Engineer: The target is an AfsR/SARP family transcriptional regulator from Actinomadura, possibly just one domain of it, and the binder is a nanobody.

Target: MNFGILGPLTVWREGERLDLGTPKARVLLAVLLCHAGTPVPEDQLIGALWGDAPPKSAGKNVQTYVHRLRRRLGDPARVVRQGPGYLVSLVRDELDAARFEDLAAQGAPRRRPVSRRRRPAICAKR

Starting nanobody: QVQLVETGGGLVQPGGSLRLSCTASGFTVRNYQLTWYRQAPGKQRELVAVITANDGNTNYTDSVRGRFTISRDNTKNMVYLQMNSLKPEDTAVYYCNVALSSSWGQGTQVTVSS

Predicted starting complex, target first:
Amino acid sequence: MNFGILGPLTVWREGERLDLGTPKARVLLAVLLCHAGTPVPEDQLIGALWGDAPPKSAGKNVQTYVHRLRRRLGDPARVVRQGPGYLVSLVRDELDAARFEDLAAQGAPRRRPVSRRRRPAICAKR
Amino acid sequence: QVQLVETGGGLVQPGGSLRLSCTASGFTVRNYQLTWYRQAPGKQRELVAVITANDGNTNYTDSVRGRFTISRDNTKNMVYLQMNSLKPEDTAVYYCNVALSSSWGQGTQVTVSS
């Protein structure tokens, strides 16, 4: 499975682009991918989904969106609860941003400036 | 240097069992998410099982749930995949991985055949 966040959010499985469903489901996955390998606390997910105006049921709604995301990905192992939050399970070569970081770190010419950490545009709001 | 070495593969009959081992060096397995992936001939590498850092929560792809168990031994710095009720569809090269690594090990071959 291949994930893309350098441009629009994309997920590819066996040569097919997955339909990620609603905007909320897409935001949830985007935040998790921006922090790949690190659990994202539930309160941070709530902030990403609703900003300053979370519903009273925000915590329960996060659980519902996680359930839907697992179904959309077709693999429940991809989204794992850890402590008070969730993480996406992937290796670095499955994420375009991580592949880009690794290539930039390995292949930077000596004459060029040390690579600046560039966050994908999708991650700037998260 | 981060390294992960997979062992324990082999030839087994349908319904049989194998235990795969992943020996980690250069980091402490407790502190990181560890994964098992597999790749069958002509297919993309697929996620099989996950164990989380610290609290050790696990999850599995649906095709192996109830048959495979991921575990770790923090004192030996190892991760395991116990595979029970093996099916021909489980035939693949199995790899372990960690978020720190940008490369794959050699893997270990599992072949389930009559």

Where is the site?

Analyst: It spans helices, strands and loops, mainly from target Asp75 to Glu94, and meets both the nanobody's CDR loops and its framework. Numbering is sequential along each chain. All structures and binding effects here are computed rather than measured.

Engineer: What does Q33W/T35L/N57D/N59M do? In CDR1, Gln33 hydrogen-bonds to target Ser89 and Thr35 grazes target Val91. In CDR2, Asn57 and Asn59 hydrogen-bond to the target backbone at Arg81 and Pro76, respectively.

Analyst: It ranks far worse than the start, with no reliable pose. Tryptophan may crowd target Ser89, but the four replacements cannot be separated.

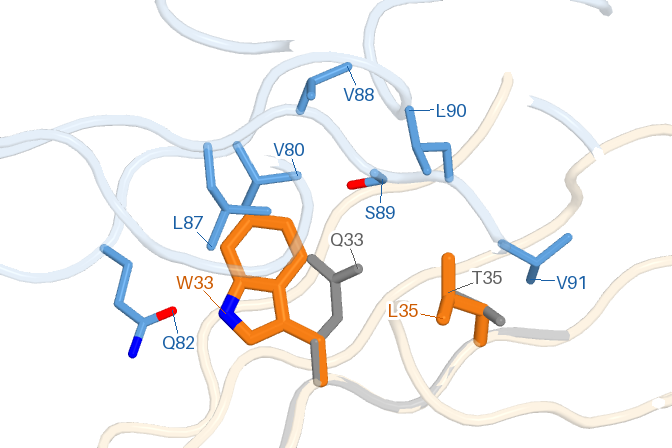
Q33W/T35L near target Ser89 and Val91, with old side chains gray, new ones orange and target residues blue. The close-ups each come from a single predicted structure, whose polar contacts are dashed; the discussion ignores those that don't recur across predictions.

Engineer: And N57D alone, at the contact with target Arg81's backbone?

Analyst: Predicted affinity is much lower, and the binder's placement is uncertain. Aspartate keeps the shape of asparagine but adds a negative charge, which may be unwelcome beside a backbone carbonyl.

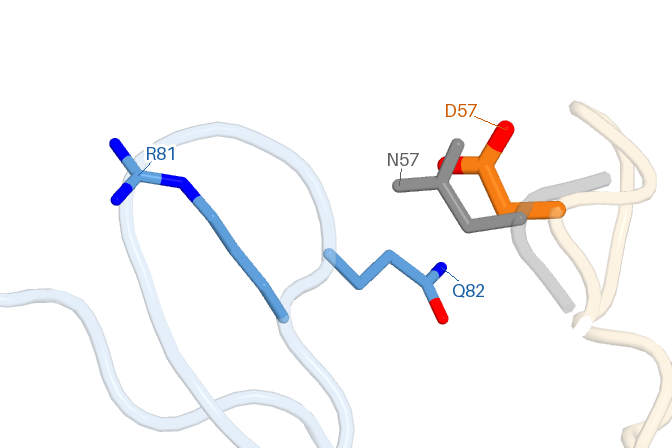
N57D beside target Arg81 and Gln82.

Engineer: In CDR3, Ser101 only brushes target Arg92. How does S101Y fare?

Analyst: It ranks worse. The tyrosine merely skims target Val91 and Arg92. Binder Leu100 gains packing on target Gly37 and Arg92, and binder Asn59 a hydrogen bond to target Val79's backbone, so the contacts don't explain the decline.

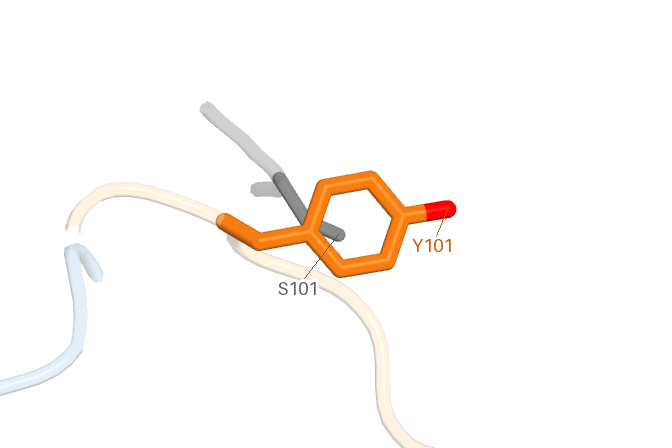
S101Y, with no target residue close enough to draw.

Engineer: What about D55N/N59K/A99G? Asp55 in CDR2 hydrogen-bonds to target Gly83's backbone, binder Asn59 rests against target Ala77 and Val80, and Ala99 in CDR3 grazes target Arg92.

Analyst: The predicted effect is strongly negative, and no dependable pose emerges. Lysine might be repelled by nearby target Arg70, though any of the three could be responsible.

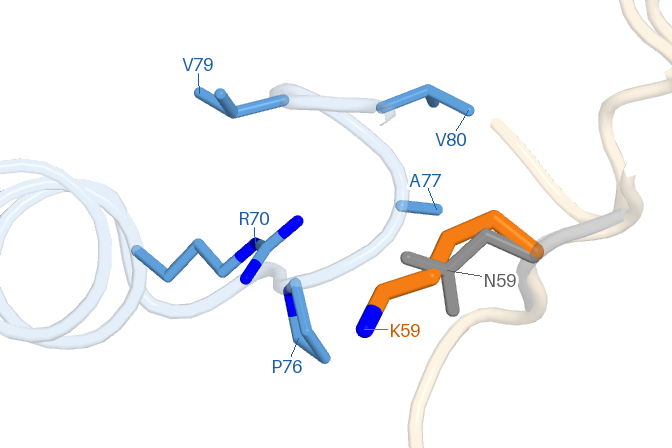
N59K near target Arg70, Ala77 and Val80.

Engineer: R30S/D55E/A99G also alters those contacts with target Gly83 and Arg92, along with CDR1's Arg30, which has no stable partner. What happens?

Analyst: This variant is expected to reduce affinity sharply. Without a trustworthy pose, the cause stays open.

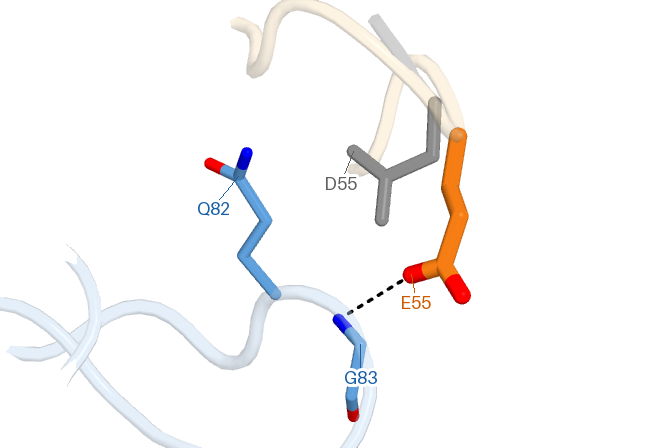
D55E beside target Gln82 and Gly83.

Engineer: And D55T/A99Q/L100Q? Binder Asp55 bonds to target Gly83, while binder Ala99 and Leu100 lightly touch target Arg92.

Analyst: It ranks far worse and cannot be placed with confidence. Losing the acid at 55 or the hydrophobic side chain at 100 could each contribute.

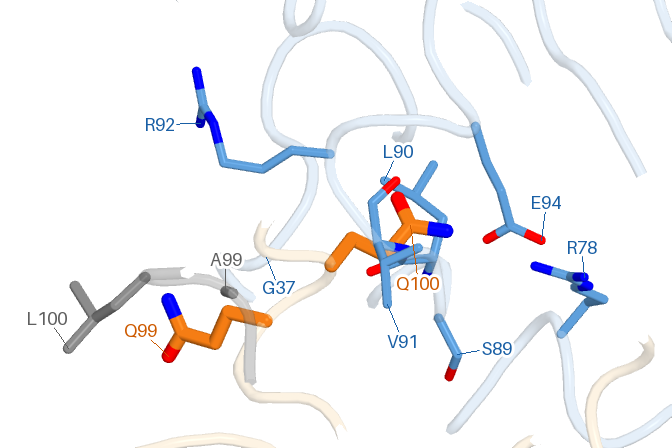
A99Q/L100Q near target Leu90, Val91 and Arg92.

Engineer: Binder Ser102 sits at the edge of target Arg92, Asp102 and Gln106. What does S102V do?

Analyst: The modelled interaction gets weaker. Valine only grazes target Arg92 and Asp102, and binder Gln33 loses its packing against target Ser89. These charged surroundings probably offer little to a nonpolar side chain.

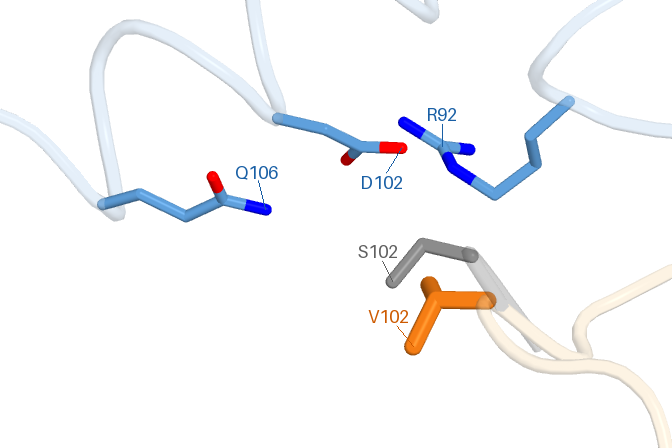
S102V with target Arg92, Asp102 and Gln106.

Engineer: How about V50I/A53L/N97G/S102D? Binder Val50 lies against target Val80, binder Ala53's backbone bonds to target Gln82, and binder Asn97 leans on target Val91. Binder Ser102 has those same faint contacts.

Analyst: Predicted affinity is far lower, with no reliable pose. Larger CDR2 side chains might crowd the target's strand, or the new aspartate might repel target Asp102.

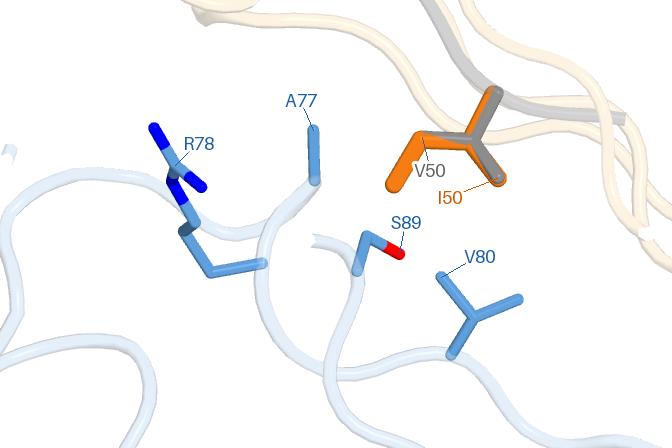
V50I near target Ala77, Arg78 and Val80.

Engineer: L100S/S101T/S102A changes three CDR3 residues that each skim target Arg92. What follows?

Analyst: A large negative effect is predicted, and the pose is uncertain. Such light contacts hardly account for it, so the loop's shape may be involved.

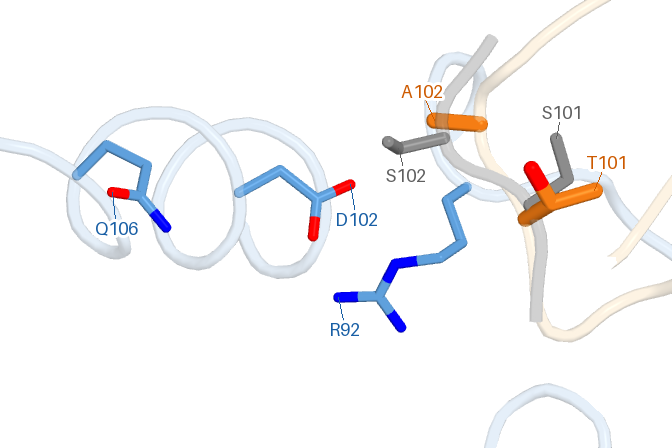
S101T/S102A near target Arg92, Asp102 and Gln106.

Engineer: What of N59V alone? The asparagine bonds to target Pro76's backbone and lies on target Ala77 and Val80.

Analyst: It ranks far worse, again without a dependable pose. Valine is short and branches close to the backbone, so it may fit this patch poorly.

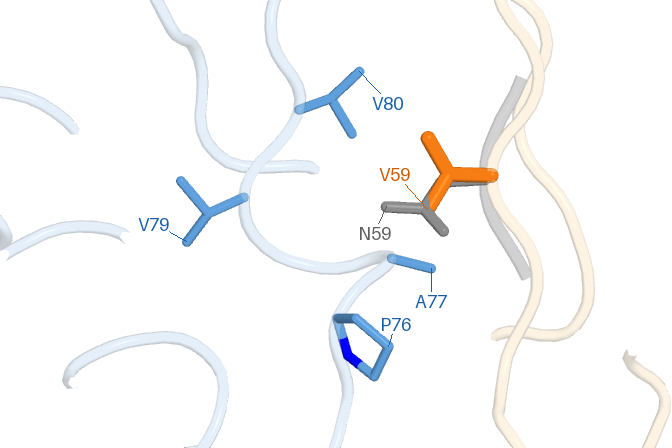
N59V beside target Pro76, Ala77 and Val80.

Engineer: And D55N alone, at the hydrogen bond to target Gly83?

Analyst: It is expected to reduce affinity, so the start remains the best design so far. Asn55 makes no lasting contact, and binder Ala53 loses its bond to target Gln82. A carboxylate is probably the better acceptor for the target backbone here.

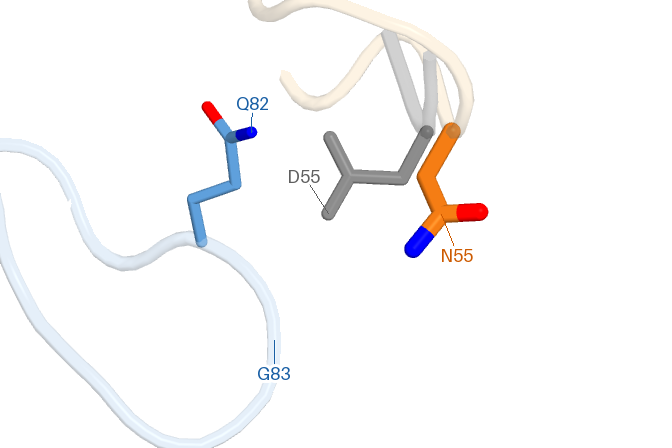
D55N beside target Gln82 and Gly83.

Engineer: Binder Leu100 makes only glancing contact with target Arg92. How does L100F fare?

Analyst: It ranks better and becomes the best design so far. The phenylalanine nestles against target Ala36, Gly37, Leu90, Val91, Arg92, Leu95 and Ala98, and binder Ser101 gains a backbone-to-backbone hydrogen bond with target Arg92. Binder Val50 and Asn59 add packing, though binder Ala53 loses its bond to target Gln82. The ring likely fills a mostly hydrophobic pocket that leucine cannot fully occupy.

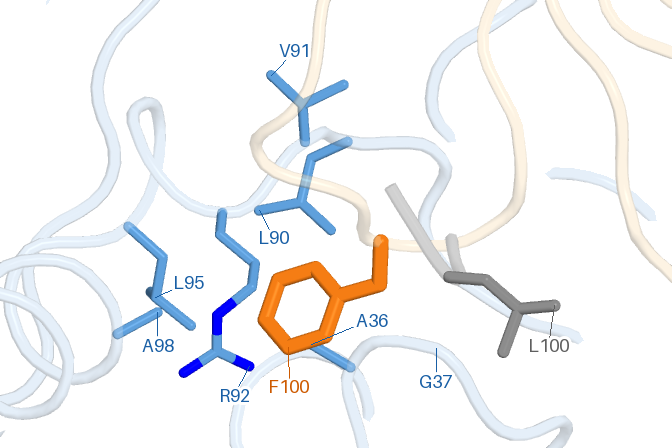
L100F among target Ala36, Leu90, Arg92, Leu95 and Ala98.

Engineer: From that design, what does V50F/A53L/N57R/F100L do? Binder Val50 contacts target Ala77 and Val80, binder Ala53 grazes target Gln82, binder Asn57 bonds to target Arg81, and Phe100 sits in the pocket.

Analyst: The modelled interaction gets much weaker, leaving no trustworthy pose. Removing the ring plausibly contributes, but so might the added bulk in CDR2.

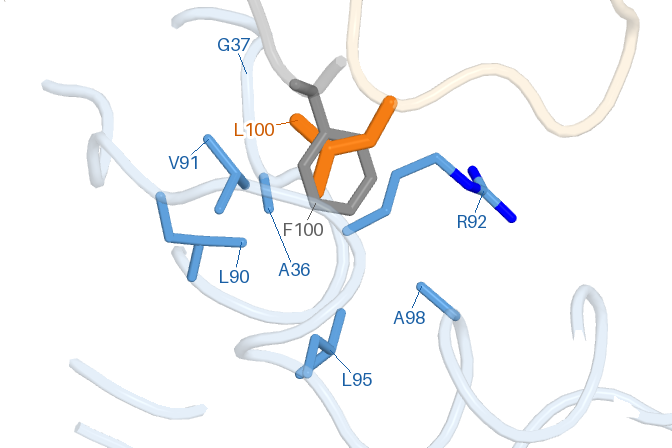
F100L near target Gly37, Leu90 and Leu95.

Engineer: And D55E/N59F/S102N? Binder Asp55 and Asn59 bond to the target backbone at Gly83 and Pro76, and binder Ser102 now rests on target Arg92.

Analyst: Predicted affinity is higher, and all three replacements carry forward. Glu55 keeps the bond to target Gly83, Phe59 lies on target Ala77 and Val80 without the old hydrogen bond, and Asn102 bonds to target Asp102. Binder Asn57 loses its bond to target Arg81, so neither lost bond seems indispensable. Aromatic packing or the new polar contact may help, but no variant separates them.

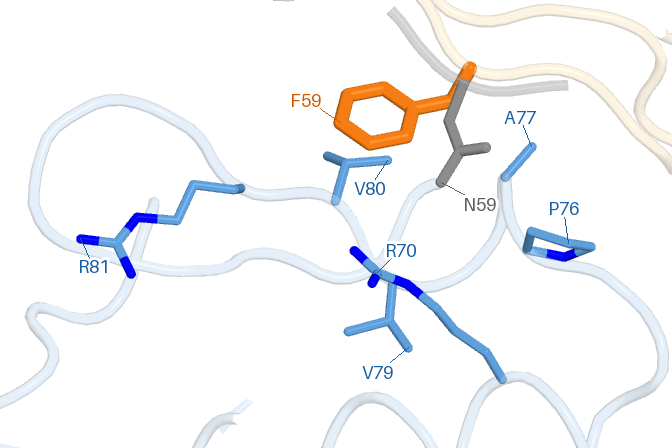
N59F beside target Ala77, Val80 and Arg81.

Engineer: What about V50S/N97S/S101N? Binder Val50 touches target Ala77, binder Asn97 touches target Val91, and binder Ser101 pairs backbones with target Arg92.

Analyst: It ranks far worse than the best design so far, and its placement is unclear. The smaller, polar serines may give up useful packing on those nonpolar target residues.

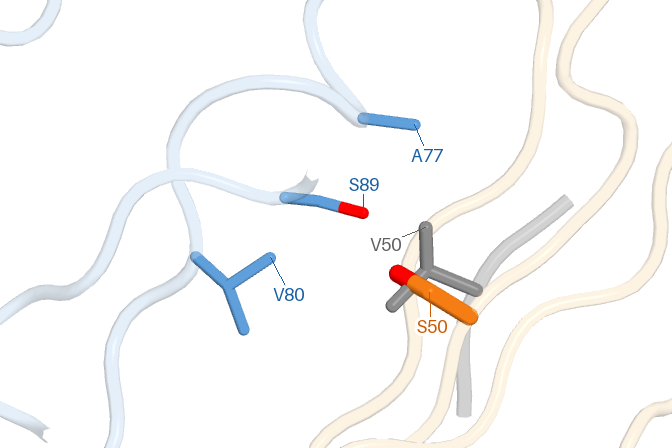
V50S near target Ala77, Val80 and Ser89.

Engineer: How does R30S/N31D/L34M/A99G fare? Arg30, Asn31 and Leu34 in CDR1 have no persistent target contacts, and binder Ala99 brushes target Leu90.

Analyst: The predicted effect is positive, and all four are kept. The new CDR1 residues still lack steady partners, and Gly99 still just brushes target Leu90, but binder Asn102 gains a hydrogen bond to target Asp93. Direct contacts don't explain the gain, which may come from a shift in the loops. R30S and A99G also appeared in a much poorer variant, so context seems to matter.

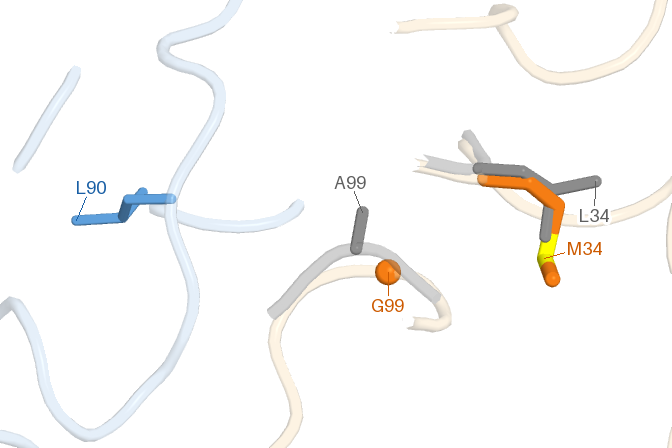
L34M/A99G with target Leu90.

Engineer: What does F100L alone do here, where the ring contacts the pocket around target Leu90 and Leu95?

Analyst: Predicted affinity is far lower. Leucine reaches target Ala36, Gly37, Leu90 and Arg92 but misses Val91, Leu95 and Ala98. Binder Leu100 and Asn102 now bond to target Arg92's backbone, while binder Ser101 no longer does, and binder Gln33 and Asn97 lose packing. This supports the inference that filling the pocket steadies the wider interface.

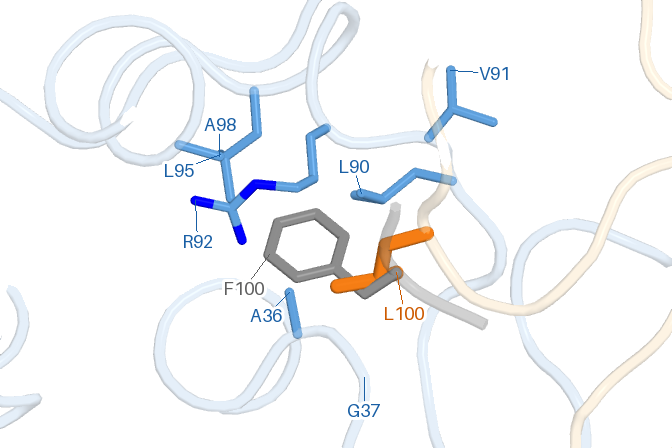
F100L among target Val91, Arg92, Leu95 and Ala98.

Engineer: Which design is best overall?

Analyst: The one carrying R30S/N31D/L34M/D55E/N59F/A99G/L100F/S102N. It ranks far better than the start, and its interface is predicted with confidence.

Final nanobody: QVQLVETGGGLVQPGGSLRLSCTASGFTVSDYQMTWYRQAPGKQRELVAVITANEGNTFYTDSVRGRFTISRDNTKNMVYLQMNSLKPEDTAVYYCNVGFSNSWGQGTQVTVSS

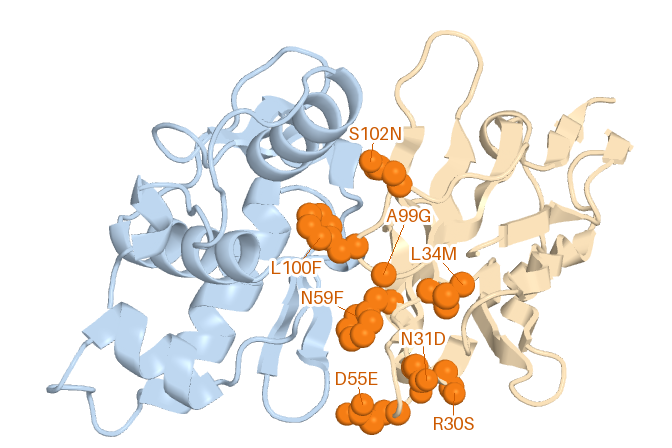
The final complex, with the target pale blue, the binder pale orange and side chains that differ from the start as orange spheres.

Engineer: What does this target want from a binder?

Analyst: The predictions most clearly favor phenylalanine at binder position 100, filling the pocket lined by target Ala36, Leu90, Val91, Leu95 and Ala98. Beside it they favor small polar residues: Ser101 pairing with target Arg92's backbone, and Asn102 bonding to target Asp93 and Asp102. In CDR2 they favor an acid at 55 for target Gly83 and accept phenylalanine at 59 over target Ala77 and Val80, though Glu55, Phe59 and Asn102 are supported only as a group.

Binder Gln33 holds target Ser89, binder Tyr37, Asn97 and Trp104 surround target Val91, and binder Leu47, Thr52 and Asp62 meet the target stretch from Pro76 to Gln82.

As single replacements, the predictions disfavor asparagine at binder position 55, aspartate at 57, valine at 59, leucine at 100, tyrosine at 101 and valine at 102. Changing binder Val50 or Asn97 also calls for caution, although that evidence comes only from combined replacements.